# Minibinder design against a Candidatus Kentron transposase/invertase

The target is a TIGR01784-family transposase/invertase from Candidatus Kentron sp. FW, possibly just one domain of the protein. Its site combines a stretch of β-strand with neighbouring loops and helices. The binder is an 89-residue miniprotein.

Target sequence: MLAAGTRYIWVVRLMGPQRVEVHTKDAPMRILSATDTLEAPGILRNPVPVQALFDRKEANRVTLRNLLQREGYEDLEAVLREGREEGREIGRKAGLQEGERKGEMKGKEEGRKEKAVEIARVALAKGMEVGLVAEISGLSEAEVRGL

Starting binder: MSEEEEVLELDDRVEFDEASGIYRIIVELPGAGELVIFIDEPPDNPVDHLLIRREGDQLIFELIPVDPKAKPRTIRLPVPTNPRRYRRQ

In silico complex, binder last:
């Protein structure tokens, strides 16, 4: 049964192997080594590896998990999973948009050229000069001469 | 003044026991109870003083050595996650 004001005592020992002695009201003292995990339910949200007291990288991992949980993510893997799902959707959407853009642009270019050639052939058949035919059709003079 | 960082002021909750050479640090959360931390002084690196600072969501206890060439030893504790404290950020 937990009383109001549940209490934890941690004694961080720096003489000899790095360890923490844990005292609670209802249990014998425990000695936790670097491979063990500290808990203070009600005060600390997540377990704290003993290593995290002494190692910046491990401390940063516990802190990161706390910060992510305030933003609604259980842990870093949850963020990474969401990012991979978003990246796949963005890539698929961008690929579809690029394919549509390239197909539309190519189709418009080919249709414009076919029309220009048709105009040029009619104008040449009517006896117009190459320079005027190029101007009317939008083809270069070299292109017109090649007809 | 920053409102999101004034929930824990630990300066007046730290005492040094001259007989044992141990720092006693009290992390108290009203309604949730206390976490009391004792840190002994390293015998091979005498401590001039203890600094307590906050770095984001970590409390940093720095044991500042008398020897200015010696590297400070640090103990890191995650900031307590009492919901009331986060409500005031």
């Amino acid at each position: 049964m937990l009383a109001a004001g549940t209490r934890y005592i941690w004694v961080v020992r720096l003489m000899g192997p790095q360890r923490v002695e844990v005292h609670t009201k209802d249990a014998p003292m425990r000695i936790l080594s670097a491979t063990d995990t500290l808990e203070a339910p009600g005060i600390l949200r997540n377990p704290v590896p003993v290593q995290a007291l002494f190692d910046r990288k491990e401390a940063n991992r516990v802190t990161l998990r706390n910060l992510l949980q305030r933003e609604g993510y259980e842990d870093l893997e949850a963020v990474l999973r969401e990012g991979r799902e978003e990246g796949r959707e963005i890539g698929r959407k961008a690929g579809l948009q690029e394919g549509e853009r390239k197909g539309e642009m190519k189709g418009k270019e080919e249709g414009r050229k076919e029309k220009a050639v048709e105009i040029a052939r009619v104008a040449l058949a009517k006896g117009m000069e190459v320079g005027l035919v190029a101007e009317i059709s939008g083809l270069s003079e070299a292109e017109v001469r090649g007809l | 003044m920053s409102e999101e960082e004034e929930v824990l002021e630990l300066d007046d909750r730290v005492e040094f026991d001259e007989a044992s050479g141990i720092y006693r640090i009290i992390v108290e959360l009203p309604g949730a109870g206390e976490l009391v931390i004792f840190i002994d002084e390293p015998p091979d690196n005498p401590v001039d003083h203890l600094l307590i600072r906050r770095e984001g969501d970590q409390l940093i206890f720095e044991l500042i050595p008398v020897d200015p060439k010696a590297k400070p030893r640090t103990i890191r504790l995650p900031v307590p996650t009492n919901p009331r404290r986060y409500r005031r950020q």

Every structure and every effect on binding described here comes from computation, not experiment. Each design is made from, and compared with, the incumbent, meaning the best design so far. Target residues are labelled as such, and all others belong to the binder.

1. What is the expected affinity change for Leu35Val? Result: A predicted decrease, and the starting design remains the incumbent. Leu35, in the binder's third strand, packs against target Tyr8, Trp10 and Ile43. The variant has no reliable modelled pose, so its contacts are unknown. Valine may simply be too short to reach across this hydrophobic cluster.

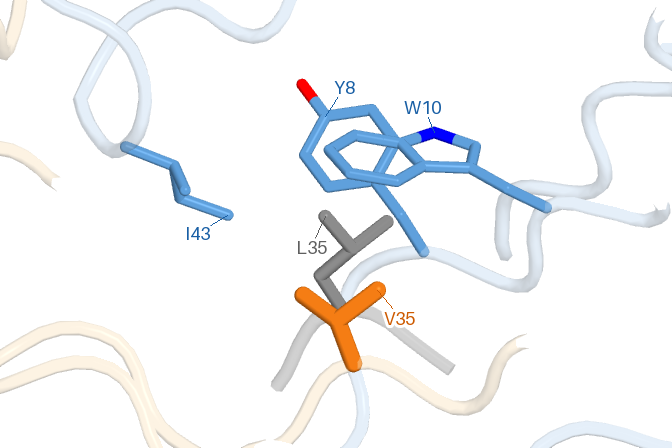
Leu35Val with target Tyr8, Trp10 and Ile43, showing the old side chain in gray, the new one in orange and target residues in blue. The close-ups each come from a single predicted structure, whose polar contacts are dashed; the text follows the consensus of the predictions, so the two can differ.

2. Is Arg76Tyr predicted to reduce binding to the target? Result: No, predicted binding increases, and this becomes the incumbent. Arg76, in the sixth strand, packs on target Arg56 and Ala59, bringing like charges together. Tyrosine keeps the backbone hydrogen bonding to target Leu53 and extends the packing to target Leu53, Phe54 and Asp55. Removing the repulsion and adding a broad ring probably outweighs Gln58's lost contacts with target Ala59.

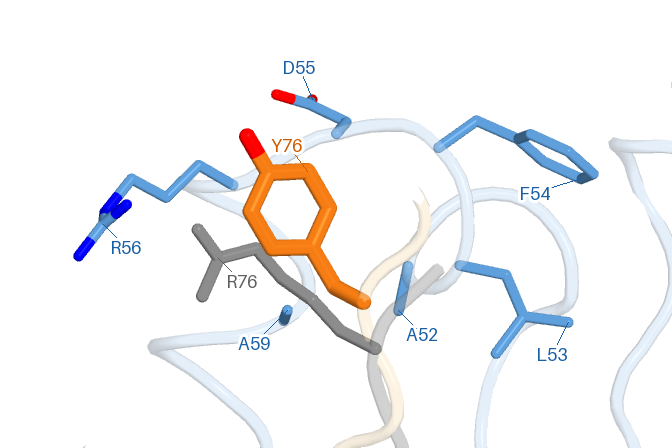
Arg76Tyr with target Ala52, Leu53, Phe54, Asp55, Arg56 and Ala59.

3. Suppose Phe38Tyr/Phe61Ile/Pro80Phe is introduced. What happens to modelled binding? Result: It increases, and all three mutations are carried forward. In the third strand, Tyr38 packs on target Ile9 and Val11 and pairs with the backbone of target Trp10 and Val12, just as phenylalanine does. Position 61 makes no lasting target contact with either residue. In a loop, Phe80 brushes target Asn66 and Arg70, where proline has no steady contact. These small differences do not show which mutation helps.

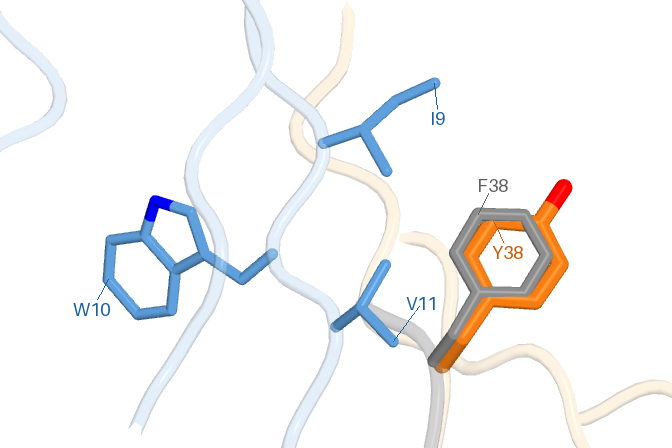
Phe38Tyr with target Ile9, Trp10 and Val11.

4. Would Val36Ile/Gly56Val/Thr81Leu be expected to disrupt binding? Result: No, it enhances predicted binding and becomes the incumbent. Ile36 retains valine's packing on target Thr6 and its backbone pairing with target Tyr8 and Trp10. Two loop positions gain contacts: Val56 packs on target Leu67 and Lys126, and Leu81 grazes target Ile43. Elsewhere, Asp57 now rests on target Asn66, and Pro83 on target Arg45. Extra nonpolar contact is a plausible cause, but no single mutation can be credited.

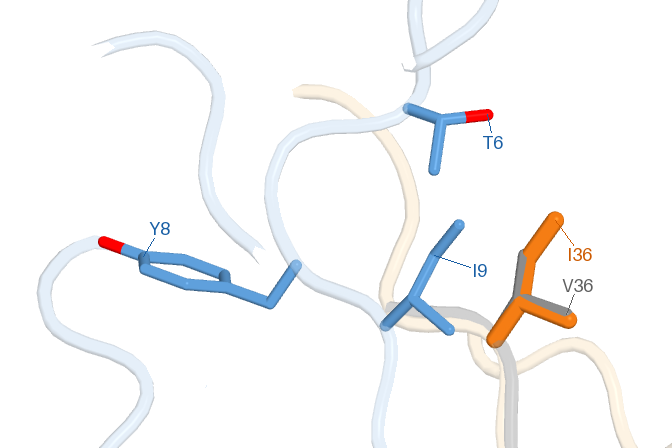
Val36Ile with target Thr6, Tyr8 and Ile9.

5. Is Gly33Val/Arg73Glu/Leu81Val predicted to be favourable or unfavourable for binding? Result: Strongly unfavourable, so the incumbent stays. In the incumbent, Gly33 of the third strand lies lightly against target Gly5, Arg7 and Ile43. Arg73, in the sixth, packs on target Leu14 and hydrogen-bonds to its backbone, while Leu81 grazes target Ile43. The variant cannot be placed with confidence, leaving the cause uncertain. Valine might crowd the space at 33, and glutamate cannot donate a hydrogen bond as arginine does.

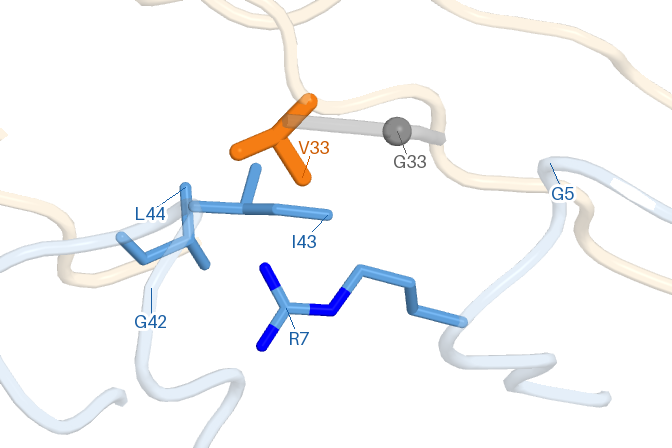
Gly33Val, overlaid on the incumbent's pose, with target Gly5, Arg7, Gly42, Ile43 and Leu44.

6. What is the expected affinity change for Val79Leu? Result: A predicted increase, making this the incumbent. Both residues pack on target Leu44 from a binder loop, and Asp57 loses its contact with target Asn66. The contacts alone do not explain the gain, though the longer leucine may fit this hydrophobic surface more snugly.

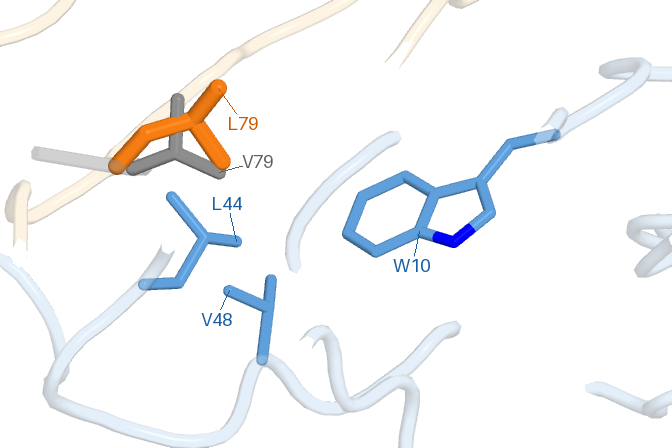
Val79Leu with target Trp10, Leu44 and Val48.

7. Is Glu5Asp/Asp57Gly/Gln58Lys predicted to reduce binding? Result: No, predicted binding holds, and the incumbent is unchanged. Loop residue Asp57 packs on target Leu67 and forms a salt bridge with target Arg70, whereas glycine only skims target Thr63 and Leu67. In the fifth strand, Lys58 keeps glutamine's hydrogen bond to target Asn60 but loses the one to target Thr63. Asp5 just reaches target Arg70. The lost interactions seem to matter little, unless the mutations offset one another.

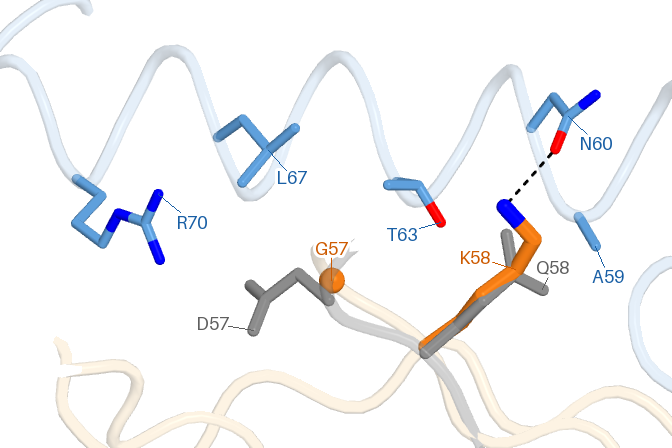
Gln58Lys and Asp57Gly with target Ala59, Asn60, Thr63, Leu67 and Arg70.

8. Suppose Glu5Asp is introduced alone. What happens to modelled binding? Result: It stays put, and the mutation is not kept. Neither acid makes steady target contact from this loop near the binder's N-terminus. Shortening the side chain while keeping its charge apparently changes little.

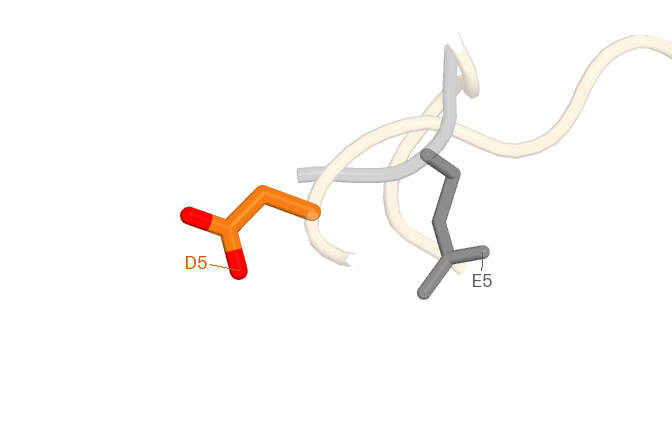
Glu5Asp, with no target residue near enough to draw.

9. Would Tyr38Phe/Gln58Glu/Leu81Trp be expected to disrupt binding? Result: Yes, predicted binding falls sharply, and the incumbent stays. Phe38 keeps tyrosine's contacts. Glu58 retains the hydrogen bond to target Thr63 and trades the one to target Asn60 for a salt bridge with target Arg56. Trp81 gives up leucine's light contact with target Ile43, Leu44 and Arg45, and makes a backbone hydrogen bond to target Arg70. Val56 and Asp57 gain some packing, but Ala32 loses its hydrogen bond to target Arg7, and Glu34 those to target Gly5 and Thr6. Loosening this end of the strand pairing may be the cost, though no one mutation can be blamed.

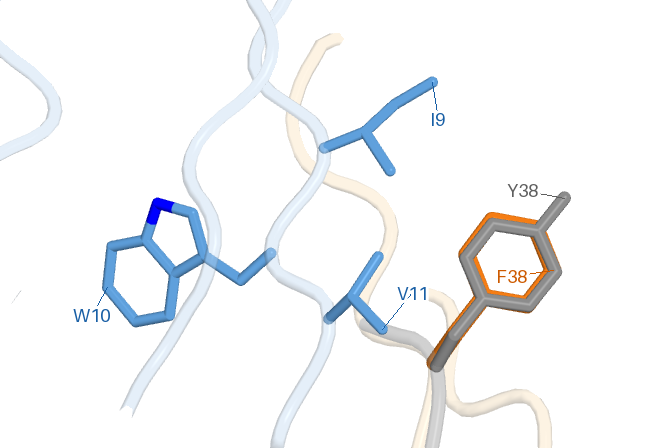
Tyr38Phe with target Ile9, Trp10 and Val11.

10. Is Gln58Lys alone predicted to be favourable or unfavourable? Result: Neither; it looks neutral in the model and is not adopted. As in design 7, lysine hydrogen-bonds to target Asn60 but not to target Thr63. Val56 also gains packing on target Leu67. Glutamine's bond to target Thr63 therefore appears dispensable.

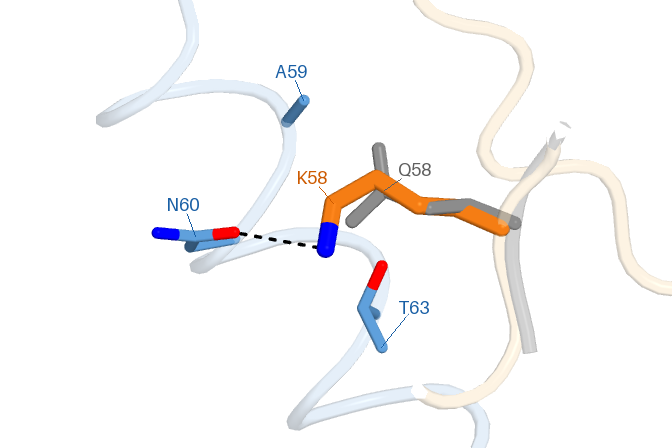
Gln58Lys with target Ala59, Asn60 and Thr63.

11. What is the expected affinity change for Leu29Val/Ile60Val/Lys69Ser? Result: None to speak of, so the incumbent remains. In the second strand, Val29 packs on target Ile43 as leucine does. Val60, in the fifth, loses isoleucine's faint contact with target Arg56, and loop position 69 has no steady contact either way. Val56 picks up target Thr63. Shortening leucine seems tolerable at 29, unlike at 35, perhaps because valine still reaches its partner.

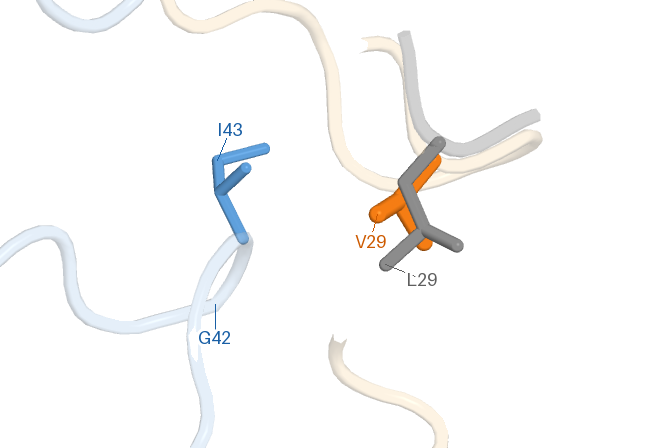
Leu29Val with target Gly42 and Ile43.

12. Is Asp57Gly alone predicted to reduce binding? Result: No, modelled binding holds, and the incumbent stands. Aspartate's salt bridge with target Arg70 and its packing on target Leu67 give way to a backbone hydrogen bond to target Thr63. Val56 gains packing on target Leu67, and Leu79 on target Trp10. These contacts may compensate, or the salt bridge may be worth little, as is common on protein surfaces.

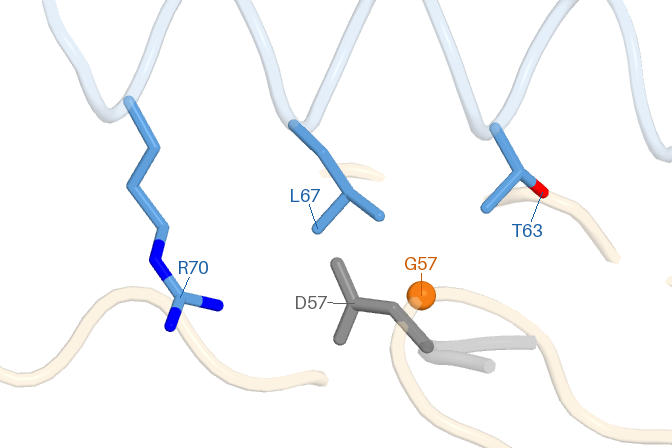
Asp57Gly with target Thr63, Leu67 and Arg70.

13. Suppose Ile52Ser is introduced. What happens to modelled binding? Result: It barely moves, and Ile52 is retained. This fourth-strand position makes no steady target contact with either side chain, which probably explains why a switch from nonpolar to polar goes unfelt. Ile39 gains packing on target Val12, without evident benefit.

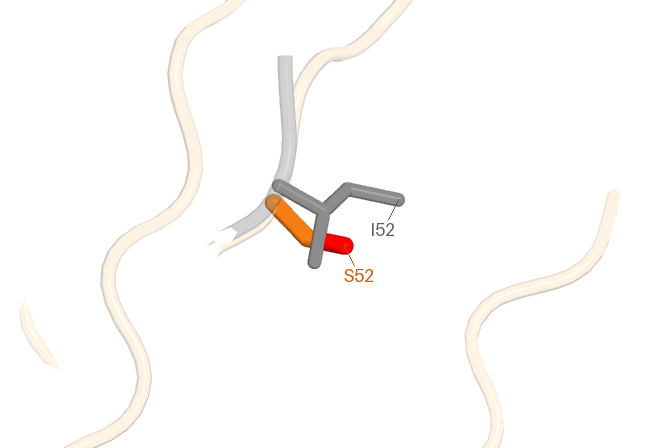
Ile52Ser, with no target residue close enough to show.

14. Would Ala32Ser/Glu34Asp/Leu63Ile be expected to disrupt binding? Result: No, predicted binding looks undisturbed, and the incumbent stays. In the third strand, Ser32 keeps the backbone hydrogen bond to target Arg7 and adds a bond to the backbone of target Gly42. Asp34 loses glutamate's hydrogen bond to target Thr6 but preserves backbone pairing with target Gly5, Arg7 and Tyr8. Ile63, in the fifth strand, packs on target Leu14, which leucine only grazes. Asp40, Val56 and Leu79 also gain contacts. The intact backbone pairing may matter more than these exchanges.

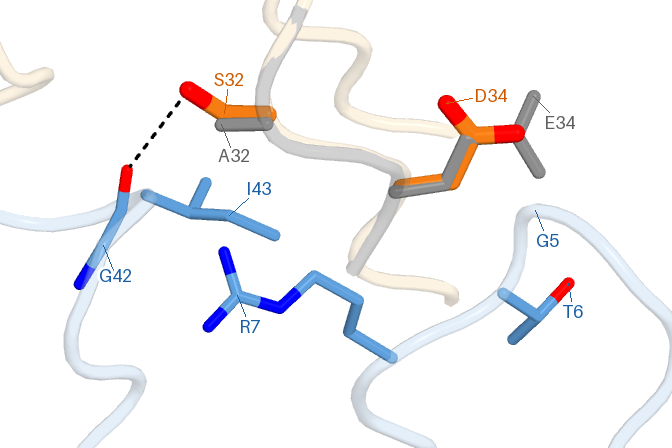
Glu34Asp and Ala32Ser with target Gly5, Thr6, Arg7, Gly42 and Ile43.

15. Is Leu63Ile alone predicted to be favourable or unfavourable? Result: Neither; it is computed to be neutral and is not kept. Here isoleucine, like leucine, only grazes target Leu14, so the position seems peripheral. As in design 14, Asp40 gains backbone pairing with target Leu14, Val56 packs on target Leu67, and Leu79 on target Trp10. Added contacts need not mean stronger predicted binding.

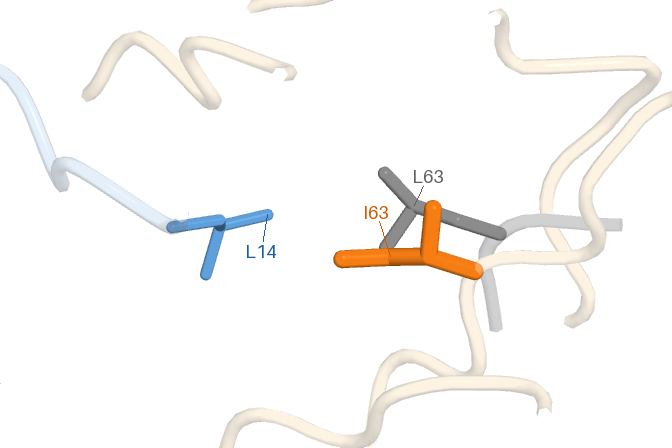
Leu63Ile with target Leu14.

16. What is the expected affinity change for Pro83Val? Result: Essentially none, and the incumbent remains. In the incumbent, this loop proline has no steady target contact, whereas valine makes a backbone hydrogen bond to target Arg45. The bond may be offset by the greater flexibility of a loop without its proline.

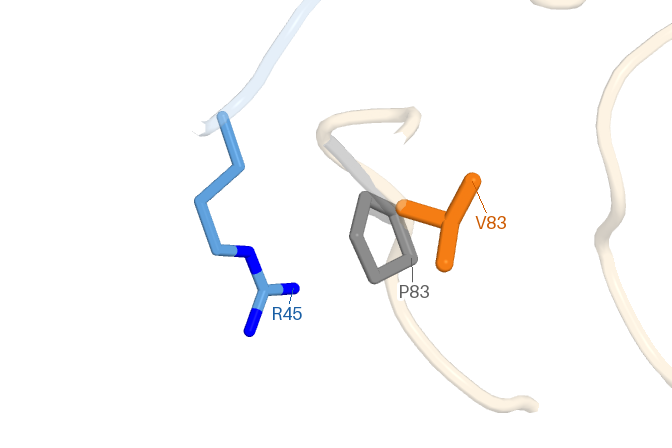
Pro83Val with target Arg45.

17. Is Leu10Glu predicted to reduce binding? Result: No, predicted binding holds, and the mutation is not carried forward. Neither residue makes lasting contact with the target from this loop, so the new charge is probably too distant to matter.

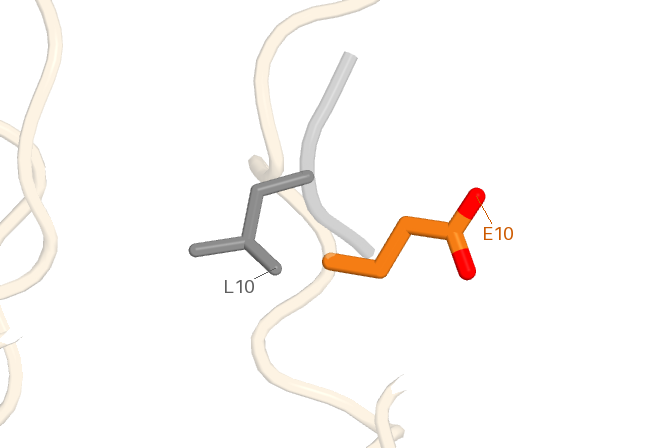
Leu10Glu, with the incumbent overlaid on the variant's pose and no target residue near enough to draw.

18. Suppose Pro78Phe is introduced. What happens to modelled binding? Result: It decreases, and the incumbent stays. Loop residue Pro78 packs on target Val48, Ala59 and Val62 and makes a backbone hydrogen bond to target Asn66. Phenylalanine keeps only the packing on the valines, and Asp57 loses contact with target Leu67. Compact, rigid proline probably fits this spot and shapes the loop in a way the larger ring cannot.

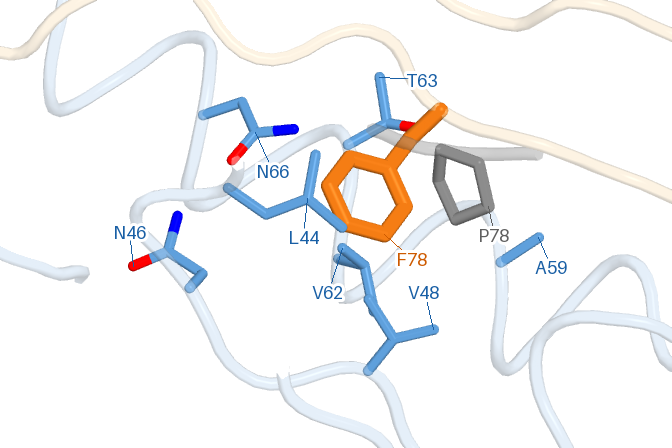
Pro78Phe with target Leu44, Asn46, Val48, Ala59, Val62, Thr63 and Asn66.

The best design overall is design 6, which carries Val36Ile/Phe38Tyr/Gly56Val/Phe61Ile/Arg76Tyr/Val79Leu/Pro80Phe/Thr81Leu. It is predicted to bind far better than the starting design, with a confidently modelled interface.

Final binder: MSEEEEVLELDDRVEFDEASGIYRIIVELPGAGELIIYIDEPPDNPVDHLLIRREVDQLIIELIPVDPKAKPRTIYLPLFLNPRRYRRQ

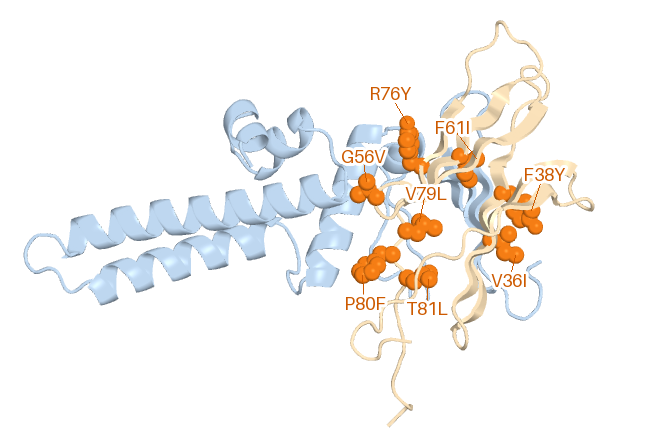
The whole final complex, with the target in pale blue, the binder in pale orange and side chains that differ from the start as orange spheres.

What does this target want from a binder? The predictions favour backbone pairing of binder residues 34 to 40 with the target's stretch from Gly5 to Val12, supported by hydrophobic side chains. Leucine is preferred to valine at 35, against target Tyr8, Trp10, Ile43 and Leu44. Ile36 and Tyr38 suit this strand, though each was adopted alongside other mutations.

The predictions also favour a second contact region along binder residues 75 to 82. It has isoleucine at 75 against target Leu14 and Phe54, an uncharged aromatic ring at 76 beside target Arg56, proline at 78, and leucine at 79 against target Leu44. Phe80 lies against target Arg45, Asn66 and Arg70, although its own contribution is untested.

The models argue against shortening Leu35, placing arginine at 76 or replacing Pro78 with a bulky ring. Gly33Val/Arg73Glu/Leu81Val and Tyr38Phe/Gln58Glu/Leu81Trp are best avoided as sets, since the responsible mutations are unknown. Asp57's salt bridge and Gln58's bond to target Thr63 appear optional, and the substitutions tried alone at 5, 10, 52, 63 and 83 leave predicted binding about the same.